Engineer: A leucine in one of the target's loops lies against aromatic side chains of our nanobody. The target is a winged helix-turn-helix domain-containing protein from Pseudomonas: MFGFSYADICLSALTRQVVCNARCVRLKPTGFNMLVFLMENAEQIVSRESLLFNVWGYSFDPGTKILEVQLNYLRKNLVTLQSSIVIQTIRGRGLRLYRSDVR

The starting nanobody, numbered sequentially along its chain, is: EVQLQESGGGLVQAGGSLRLSCAASGRTFSIIAMGWFRQAPGKEREFVAEIWRRSGSTYYADSVKGRFTISRDNAKNTVYLQMNSLKPEDTAVYYCAAASYHNDGYGYWGQGTQVTVSS

Predicted structure:
């Protein structure tokens, strides 16, 4: 059931499950979709504006912490999965998802 | 805001082949993955195959692995299901579906196309 992978995690669009080796979590829809977008752009910097548009559909910045809430949610789940994937904040530019053993 | 149109279903003898098509229209840039599901009479709908829009990664149900191939033409927003070595147990209505950034899983569905495999 898992079709999209990067580094040590695989995703299922059907179930919103994220698998790392034998560990598995099911993400809430927005968090899953944000993770998909970051993984599709792995190793590239993704701007706040691009995330707001592609994940939430906003063409404007609502001035709320919706992105930060989801980022914290994803980071906690990546720790639970014991994944090598890191979502790095690049100050003034955005977020970058990458595999930490390739720094 | 995503519409899906299947085509290519029909009647075929066991051992034969068919190719299904699914054209997506509307806000297709939001599609994460497209897939095929099937439902035989009296049975629950089951996953068949999926292809991820950007990466091209594919995944298949065990029952069709090696016989079916999902592919895509992103320029036409179309996915295909090539079905080879068909068996009577492949008889079902086949549905195209799409997962998007704005859905909870597979949220867009076509109307289905009948595939009938005779012995």
């Amino acid at each position: 059931m898992f079709g999209f992978s990067y580094a040590d995690i695989c995703l299922s669009a059907l179930t919103r499950q994220v698998v790392c080796n034998a560990r598995c979590v099911r993400l809430k829809p927005t968090g899953f979709n944000m993770l998909v977008f970051l993984m599709e752009n792995a190793e590239q910097i993704v701007s706040r504006e691009s995330l707001l548009f592609n994940v939430w559909g906003y063409s404007f910045d609502p001035g709320t912490k919706i992105l930060e809430v989801q980022l914290n949610y994803l980071r906690k789940n990546l720790v639970t999965l014991q994944s090598s994937i890191v979502i790095q904040t690049i100050r003034g530019r955005g977020l970058r998802l990458y595999r930490s053993d390739v720094r | 805001e995503v519409q899906l149109q299947e085509s290519g279903g029909g009647l075929v003898q066991a051992g034969g082949s068919l190719r299904l098509s699914c054209a997506a229209s509307g806000r297709t840039f939001s599609i994460i993955a497209m897939g095929w599901f099937r439902q035989a009479p009296g049975k629950e709908r089951e996953f068949v195959a999926e292809i991820w829009r950007r990466s091209g990664s594919t995944y298949y149900a065990d029952s069709v692995k090696g016989r079916f191939t999902i592919s895509r033409d992103n320029a036409k927003n179309t996915v295909y299901l090539q079905m080879n070595s068909l068996k009577p147990e492949d008889t079902a209505v086949y549905y195209c579906a799409a997962a998007s950034y704005h859905n909870d899983g597979y949220g867009y569905w076509g109307q289905g196309t009948q595939v009938t495999v005779s012995s």

Analyst: That leucine is the target's L14, met by the binder's F37, F47 and Y106. Every structure and outcome here is a computed prediction, with no assay behind it.

Engineer: What does W52F/Y101H do? In CDR2, W52 spreads over the target's G3, F4, L11 to A13, F32 and V36. In CDR3, Y101 lies along target N33, V36 and F37 and hydrogen-bonds to E40.

Analyst: It is predicted to weaken binding sharply, and no reliable pose emerges. Shrinking both aromatic anchors at once may remove too much surface.

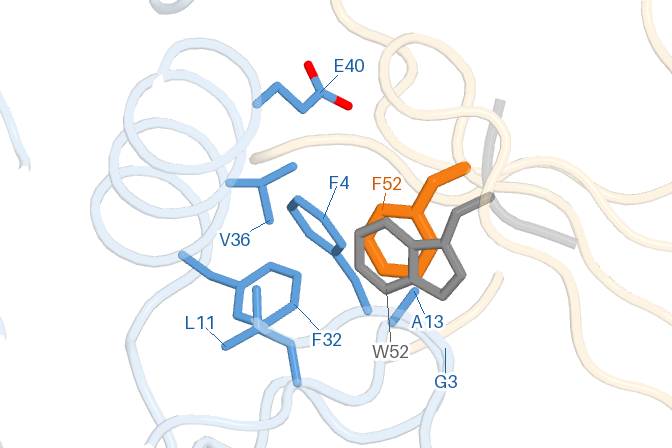
W52F near target F4, A13 and V36, with the old side chain gray, the new one orange and target residues blue. Dashes in these pictures mark polar contacts in a single prediction; some don't hold up in repeat predictions, and the text doesn't count them.

Engineer: And W52F/G107L? G107, in CDR3, has no steady target contact.

Analyst: That ranks lower than the start. F52 keeps much of the tryptophan's patch but loses target G3 and F32, and L107 finds no partner. The lost coverage may go uncompensated.

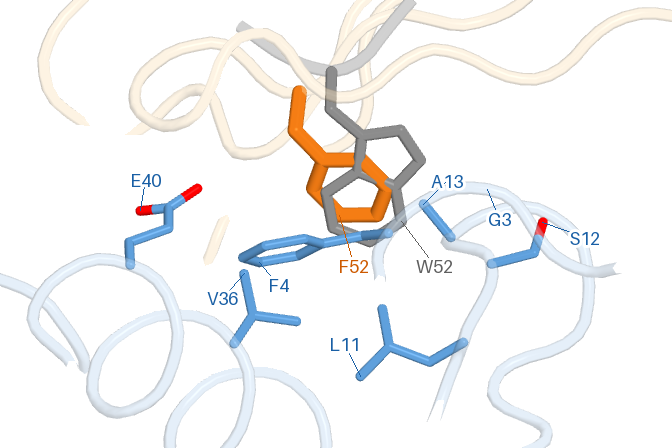
W52F beside target F4, L11, A13 and V36.

Engineer: What about W52F/H102Q/Y106G? In CDR3, H102 only grazes target N33, N54, V55 and G57, while Y106 rests on A13 and L14.

Analyst: This is predicted to boost binding greatly and becomes the current lead. F52 covers just F4 and A13, and G106 makes no steady contact. But Q102 hydrogen-bonds to the target's F53 backbone, pairs backbones with V55 and lies against W56 and G57, while binder E50 gains a hydrogen bond to S12. These polar links plausibly outweigh the lost packing, though no mutation earns sole credit.

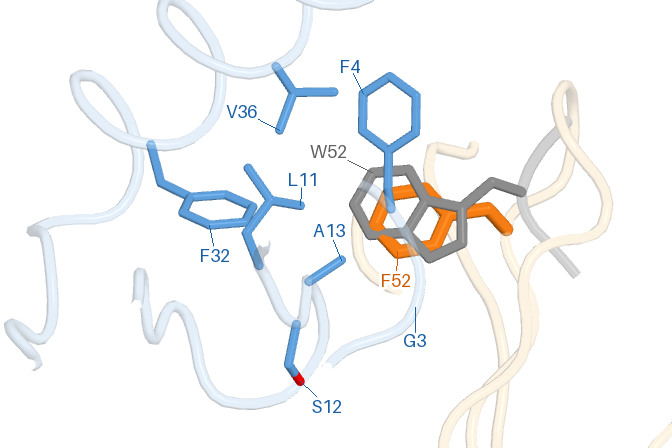
W52F with target F4, A13 and their neighbours.

Engineer: From that lead, S55N/Y59F? Both are in CDR2, S55 against target F4, and Y59 against M1, F2 and S12.

Analyst: The pair is predicted to be harmless but no gain, so the lead stays. N55 barely reaches F4, and F59 keeps F2 and S12. The tyrosine's hydroxyl seems dispensable.

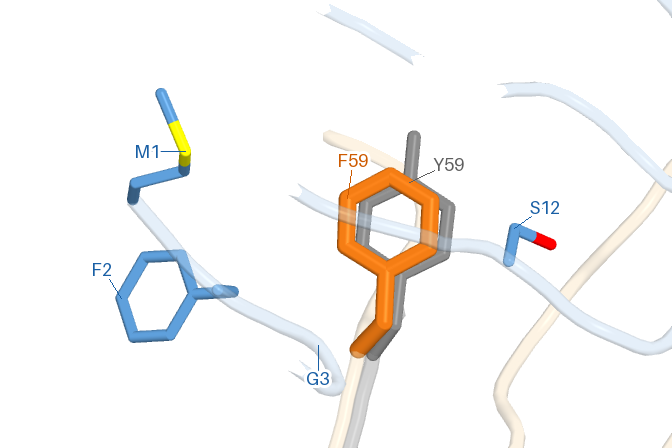
Y59F beside target M1, F2 and S12.

Engineer: How does A33L/R54I/A98G fare? A33 in CDR1 and A98 in CDR3 brush target L14, and R54 in CDR2 forms a salt bridge with E40.

Analyst: It ranks far lower, with no trustworthy pose. Isoleucine cannot pair with a carboxylate, and leucine might crowd the target's loop, but both explanations are guesses.

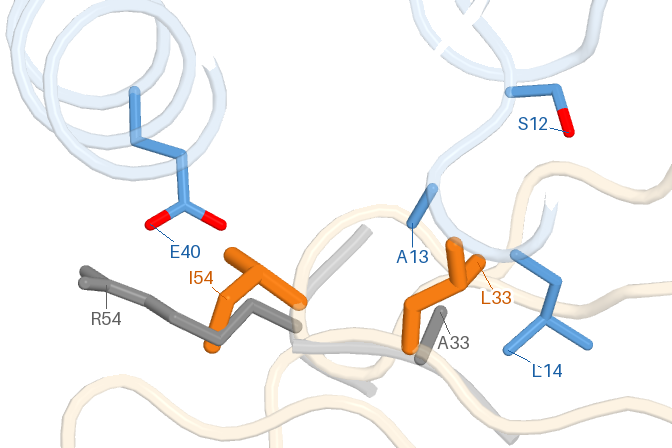
R54I and A33L laid onto the earlier pose, near target A13, L14 and E40.

Engineer: And I32Y/E50L/Y59M? I32, in CDR1, touches target N33. E50, in CDR2, hydrogen-bonds to S12 and the backbone of A13 and L14. Y59 covers M1, F2 and S12.

Analyst: Predicted binding weakens drastically, and the model cannot place the binder with confidence. Leucine cannot accept hydrogen bonds, so the loop's polar groups may be left unsatisfied, although the other mutations could contribute.

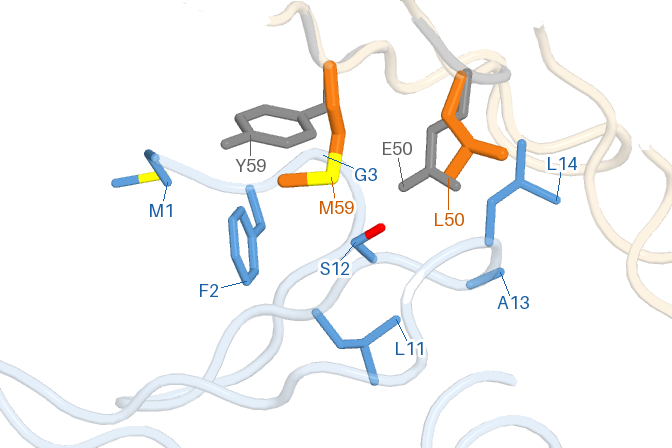
Y59M and E50L laid onto the earlier pose, with target M1, F2 and S12 to L14.

Engineer: What of E50F/Y101E/D104A? E50 holds that loop, Y101 meets target N33, F37 and E40, and D104 in CDR3 skims P29 and T30.

Analyst: The step is predicted to be very harmful. The binder docks differently, with F50 on target V19, E101 bonding to Q17 and R26, and A104 against C24. Probably the original site no longer fits, since the loop loses its acceptor and E101 would face another acid, E40.

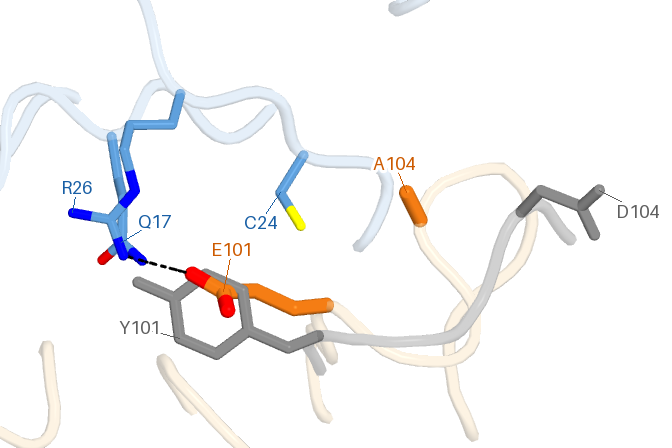
Y101E and D104A near target Q17, C24 and R26, with the old binder laid onto the new pose.

Engineer: How about F52I/S55K? F52 sits on target F4 and A13, and S55 on F4.

Analyst: It ranks well below the current lead. I52 keeps only F4, and K55 reaching E40 does not rescue it. A branched side chain may fill this patch less well than a flat ring.

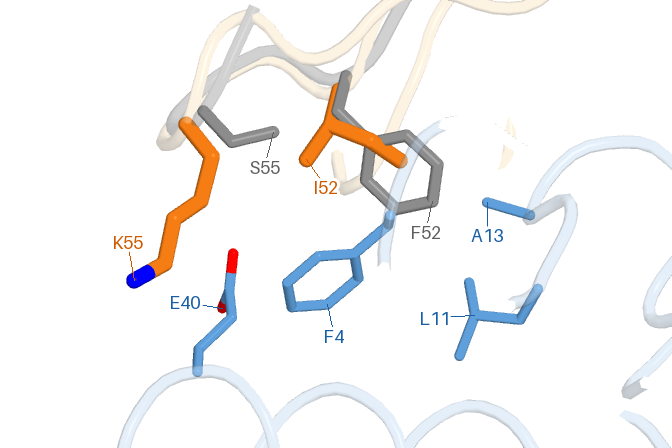
F52I and S55K with target F4, A13 and E40.

Engineer: And Y59L/N103V/G106F? Y59 covers target M1, F2 and S12. In CDR3, the N103 backbone hydrogen-bonds to N33, and G106 has no steady partner.

Analyst: Predicted binding is essentially unchanged, and the lead stays. L59 keeps M1 and S12, while V103 and F106 make no lasting contact. The N103 bond and the R54 salt bridge both vanish, so neither looks essential.

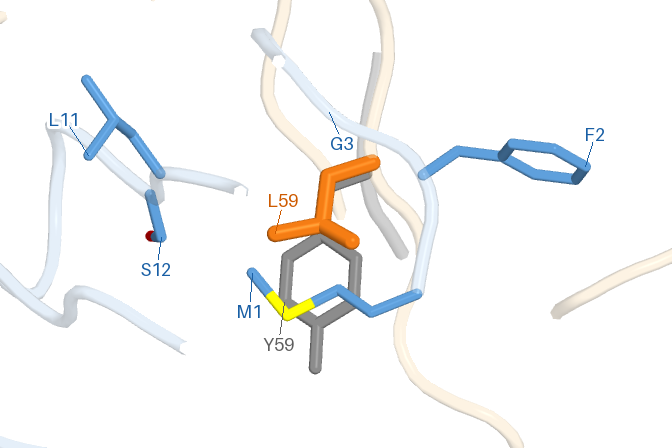
Y59L beside target M1, F2 and S12.

Engineer: What does G105E/G107L do? G105, in CDR3, grazes target P29, and G107 has no regular contact.

Analyst: It is predicted to strengthen binding and becomes the current lead. L107 now leans on target L14, and Y101 gains a hydrogen bond to the target's F37 backbone. E105 has no steady partner. Leucine against leucine plausibly buries more hydrophobic surface. Earlier, with Y106 present, L107 finds no contact, so its surroundings seem to matter.

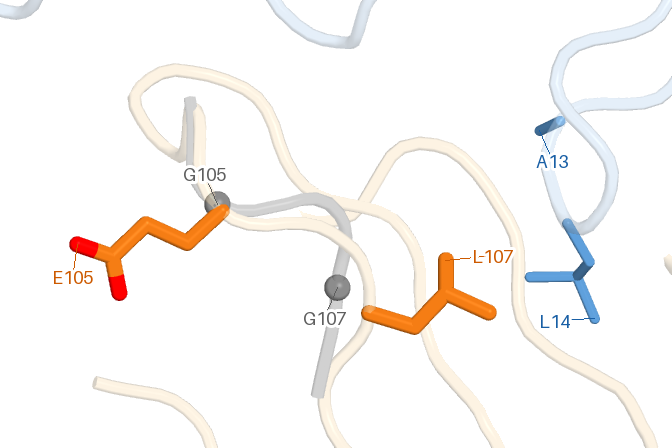
G107L and G105E with target A13 and L14.

Engineer: Building on that, S57D/A97L/G106T? S57, in CDR2, lies on target G3 and F4. In CDR3, A97 brushes L14, and G106 brushes R16 and P29.

Analyst: This one ranks lower. D57 keeps the same partners, L97 reaches L14 and T106 barely meets R16, while binder I32 and N103 let go of N33. An acid beside F4 may be costly, but the contacts give no clear cause.

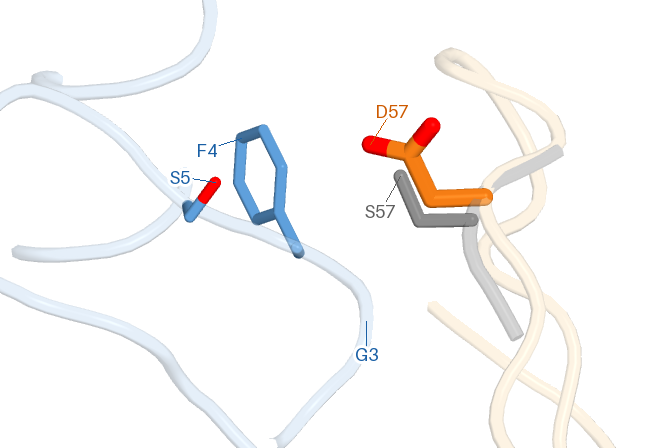
S57D beside target G3, F4 and S5.

Engineer: And G35N/R54Y/A97G? G35, in CDR1, and A97 lie just within reach of target L14, and R54 rests on E40.

Analyst: It is predicted to diminish binding severely. The pose shifts, with Y54 on target F37 and E40, while N35 and G97 lose L14. Framework F47 also leaves L14 and T15, so the new packing apparently comes at the loop's expense.

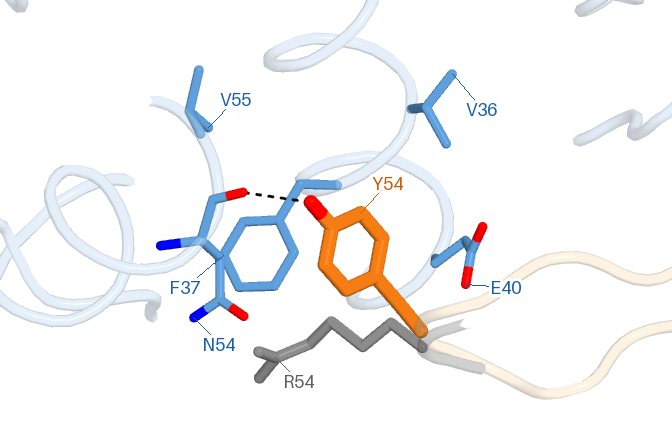
R54Y near target F37 and E40, with the old binder laid onto the new pose.

Engineer: What about I32L/Q102L? I32 touches target N33, and Q102 bonds to the F53 and V55 backbones while lying against W56 and G57.

Analyst: The ranking drops a long way. L32 turns to A13, and L102 keeps only W56. Exposed backbone at a helix end suits a polar partner, so losing those hydrogen bonds is a likely cause.

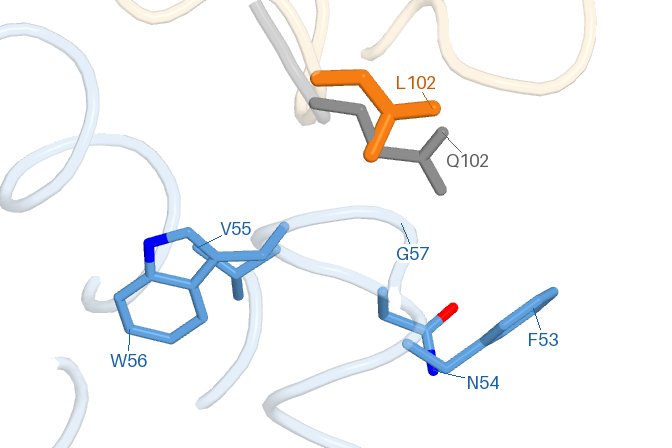
Q102L with target F53 to G57.

Engineer: Then S100G/Q102H? The S100 backbone, in CDR3, hydrogen-bonds to target N33, and Q102 holds that same helix end.

Analyst: It is predicted to be harmful. G100 keeps its bond, and H102 even adds bonds to the N54 and G57 backbones. However, Y101 loses its bond to the target's F37 backbone, and N103 its bond to N33. Histidine may fit locally while displacing neighbours, or glycine may loosen CDR3.

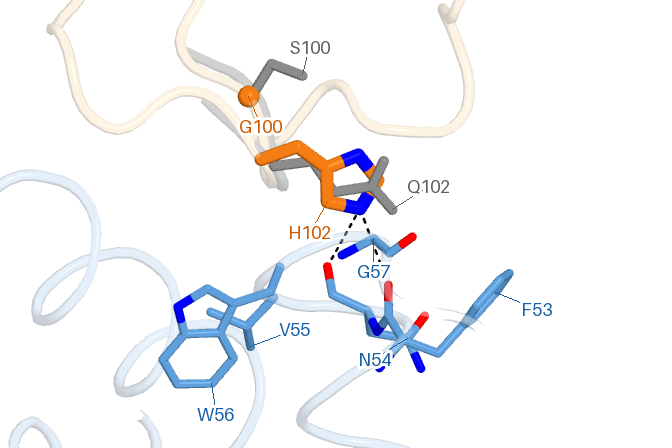
Q102H and S100G with target F53 to G57.

Engineer: How does G106F/L107Y compare? G106 skims target R16 and P29, and L107 leans on L14.

Analyst: It ranks below the current lead. F106 hardly touches R16, whereas Y107 lies on L14 and R16 and hydrogen-bonds to the A13 and L14 backbone. Binder A99 loses A13 and Y59 loses M1, so the added bulk may unsettle the fit.

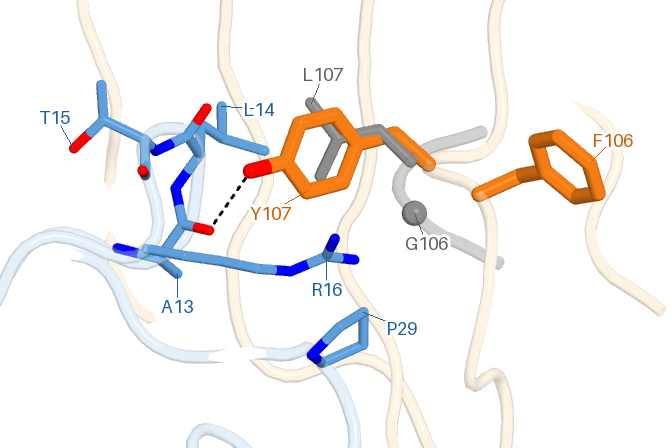
L107Y and G106F near target A13, L14 and R16.

Engineer: And F52Y/S57I/Y59R? F52 covers target F4 and A13, S57 covers G3 and F4, and Y59 covers M1, F2 and S12.

Analyst: Predicted binding is much weaker. Y52 adds a hydrogen bond to the A13 backbone, I57 keeps its partners, and R59 bonds to S12 but leaves M1 and F2. Binder R54 and S55 also lose their packing. The new polar links probably cannot repay the lost surface.

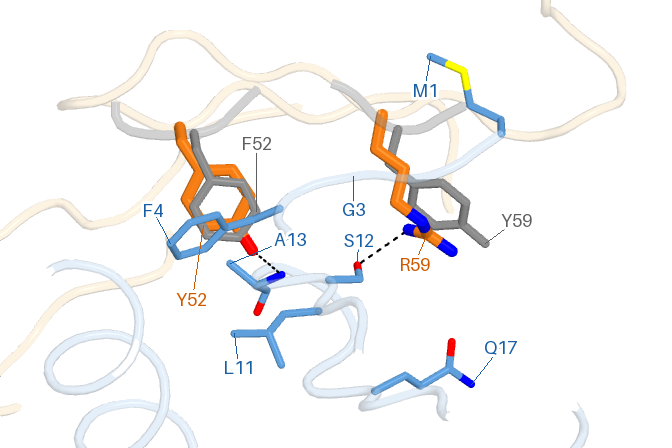
F52Y and Y59R with target M1, F4, S12 and A13.

Engineer: What of F52L/S55L/G106M? F52 and S55 share target F4, F52 also meets A13, and G106 skims R16 and P29.

Analyst: This is predicted to weaken binding greatly. L52 keeps only F4, L55 moves to E40, and M106 finds no partner. As with isoleucine, position 52 loses A13, which suggests a ring fits better, though position 55 changes in both steps.

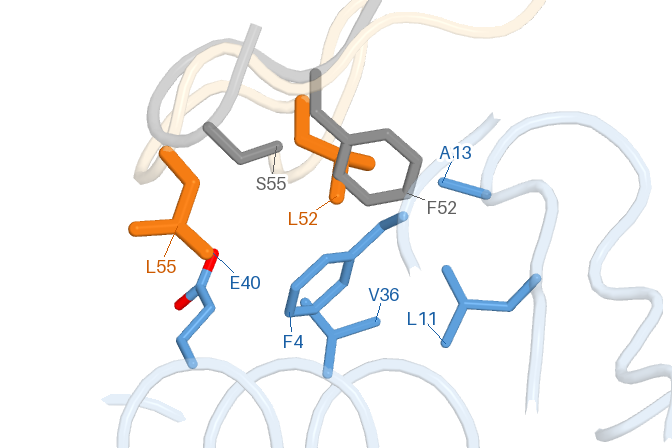
F52L and S55L near target F4, A13 and E40.

Engineer: And G35V/Y59M? G35 brushes target L14, and Y59 lies on M1, F2 and S12.

Analyst: It ranks far lower. V35 makes no steady contact, and M59 trades S12 for G3. Binder E50 loses its S12 bond and F47 loses T15. Since the asparagine variant also disturbs F47, position 35 may have little room for a side chain.

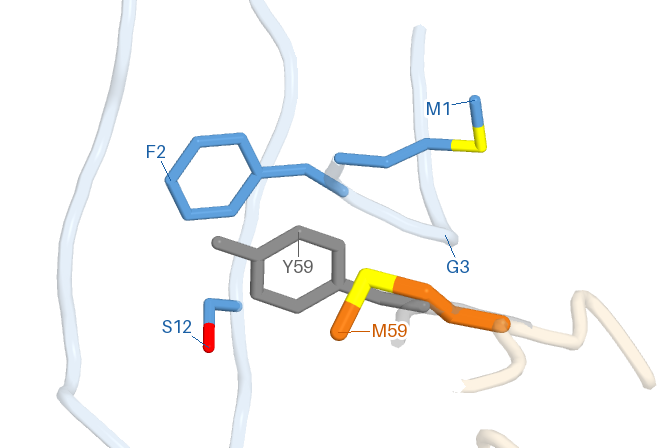
Y59M beside target M1, F2, G3 and S12.

Engineer: How about Q102H/L107G? Q102 bonds to the target's F53 and V55 backbones, and L107 rests on L14.

Analyst: The pair is predicted to diminish binding. H102 holds the helix end, but G107 gives up L14, and Y101 and N103 lose the same bonds as in the other Q102H step. Both the histidine and the lost packing may contribute.

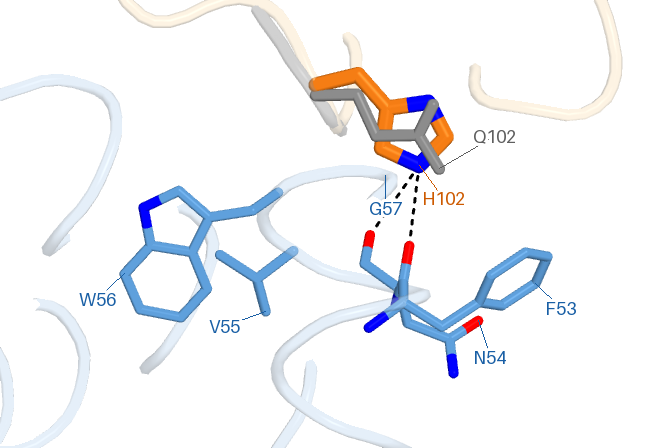
Q102H with target F53 to G57.

Engineer: Which design is best overall, and what does this target want?

Analyst: The best carries W52F/H102Q/G105E/Y106G/G107L and ranks far above the start, with a confidently predicted interface: EVQLQESGGGLVQAGGSLRLSCAASGRTFSIIAMGWFRQAPGKEREFVAEIFRRSGSTYYADSVKGRFTISRDNAKNTVYLQMNSLKPEDTAVYYCAAASYQNDEGLYWGQGTQVTVSS

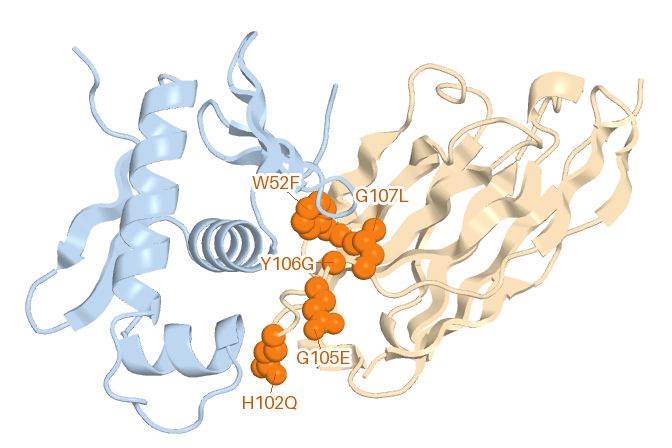
The final complex, target pale blue and binder pale orange, with side chains that differ from the start as orange spheres.

Analyst: Because the mutations come in groups, each preference is an inference. The predictions favor hydrophobic cover for target L14 from binder F37, F47 and L107, with E50 accepting hydrogen bonds from the S12 to L14 loop. They favor phenylalanine at binder position 52 over target F4 and A13, in company with Q102 and G106. Binder Y101 suits target N33, F37 and E40, and glutamine at 102 suits the exposed backbone around F53 to V55. Binder position 59 tolerates phenylalanine or leucine.

The predictions argue against hydrophobic replacements for the binder's E50, R54 or Q102, aliphatic residues at 52, side chains at 35, and histidine or glutamate at 101. Extra hydrogen bonds tend not to pay when neighbouring contacts are lost.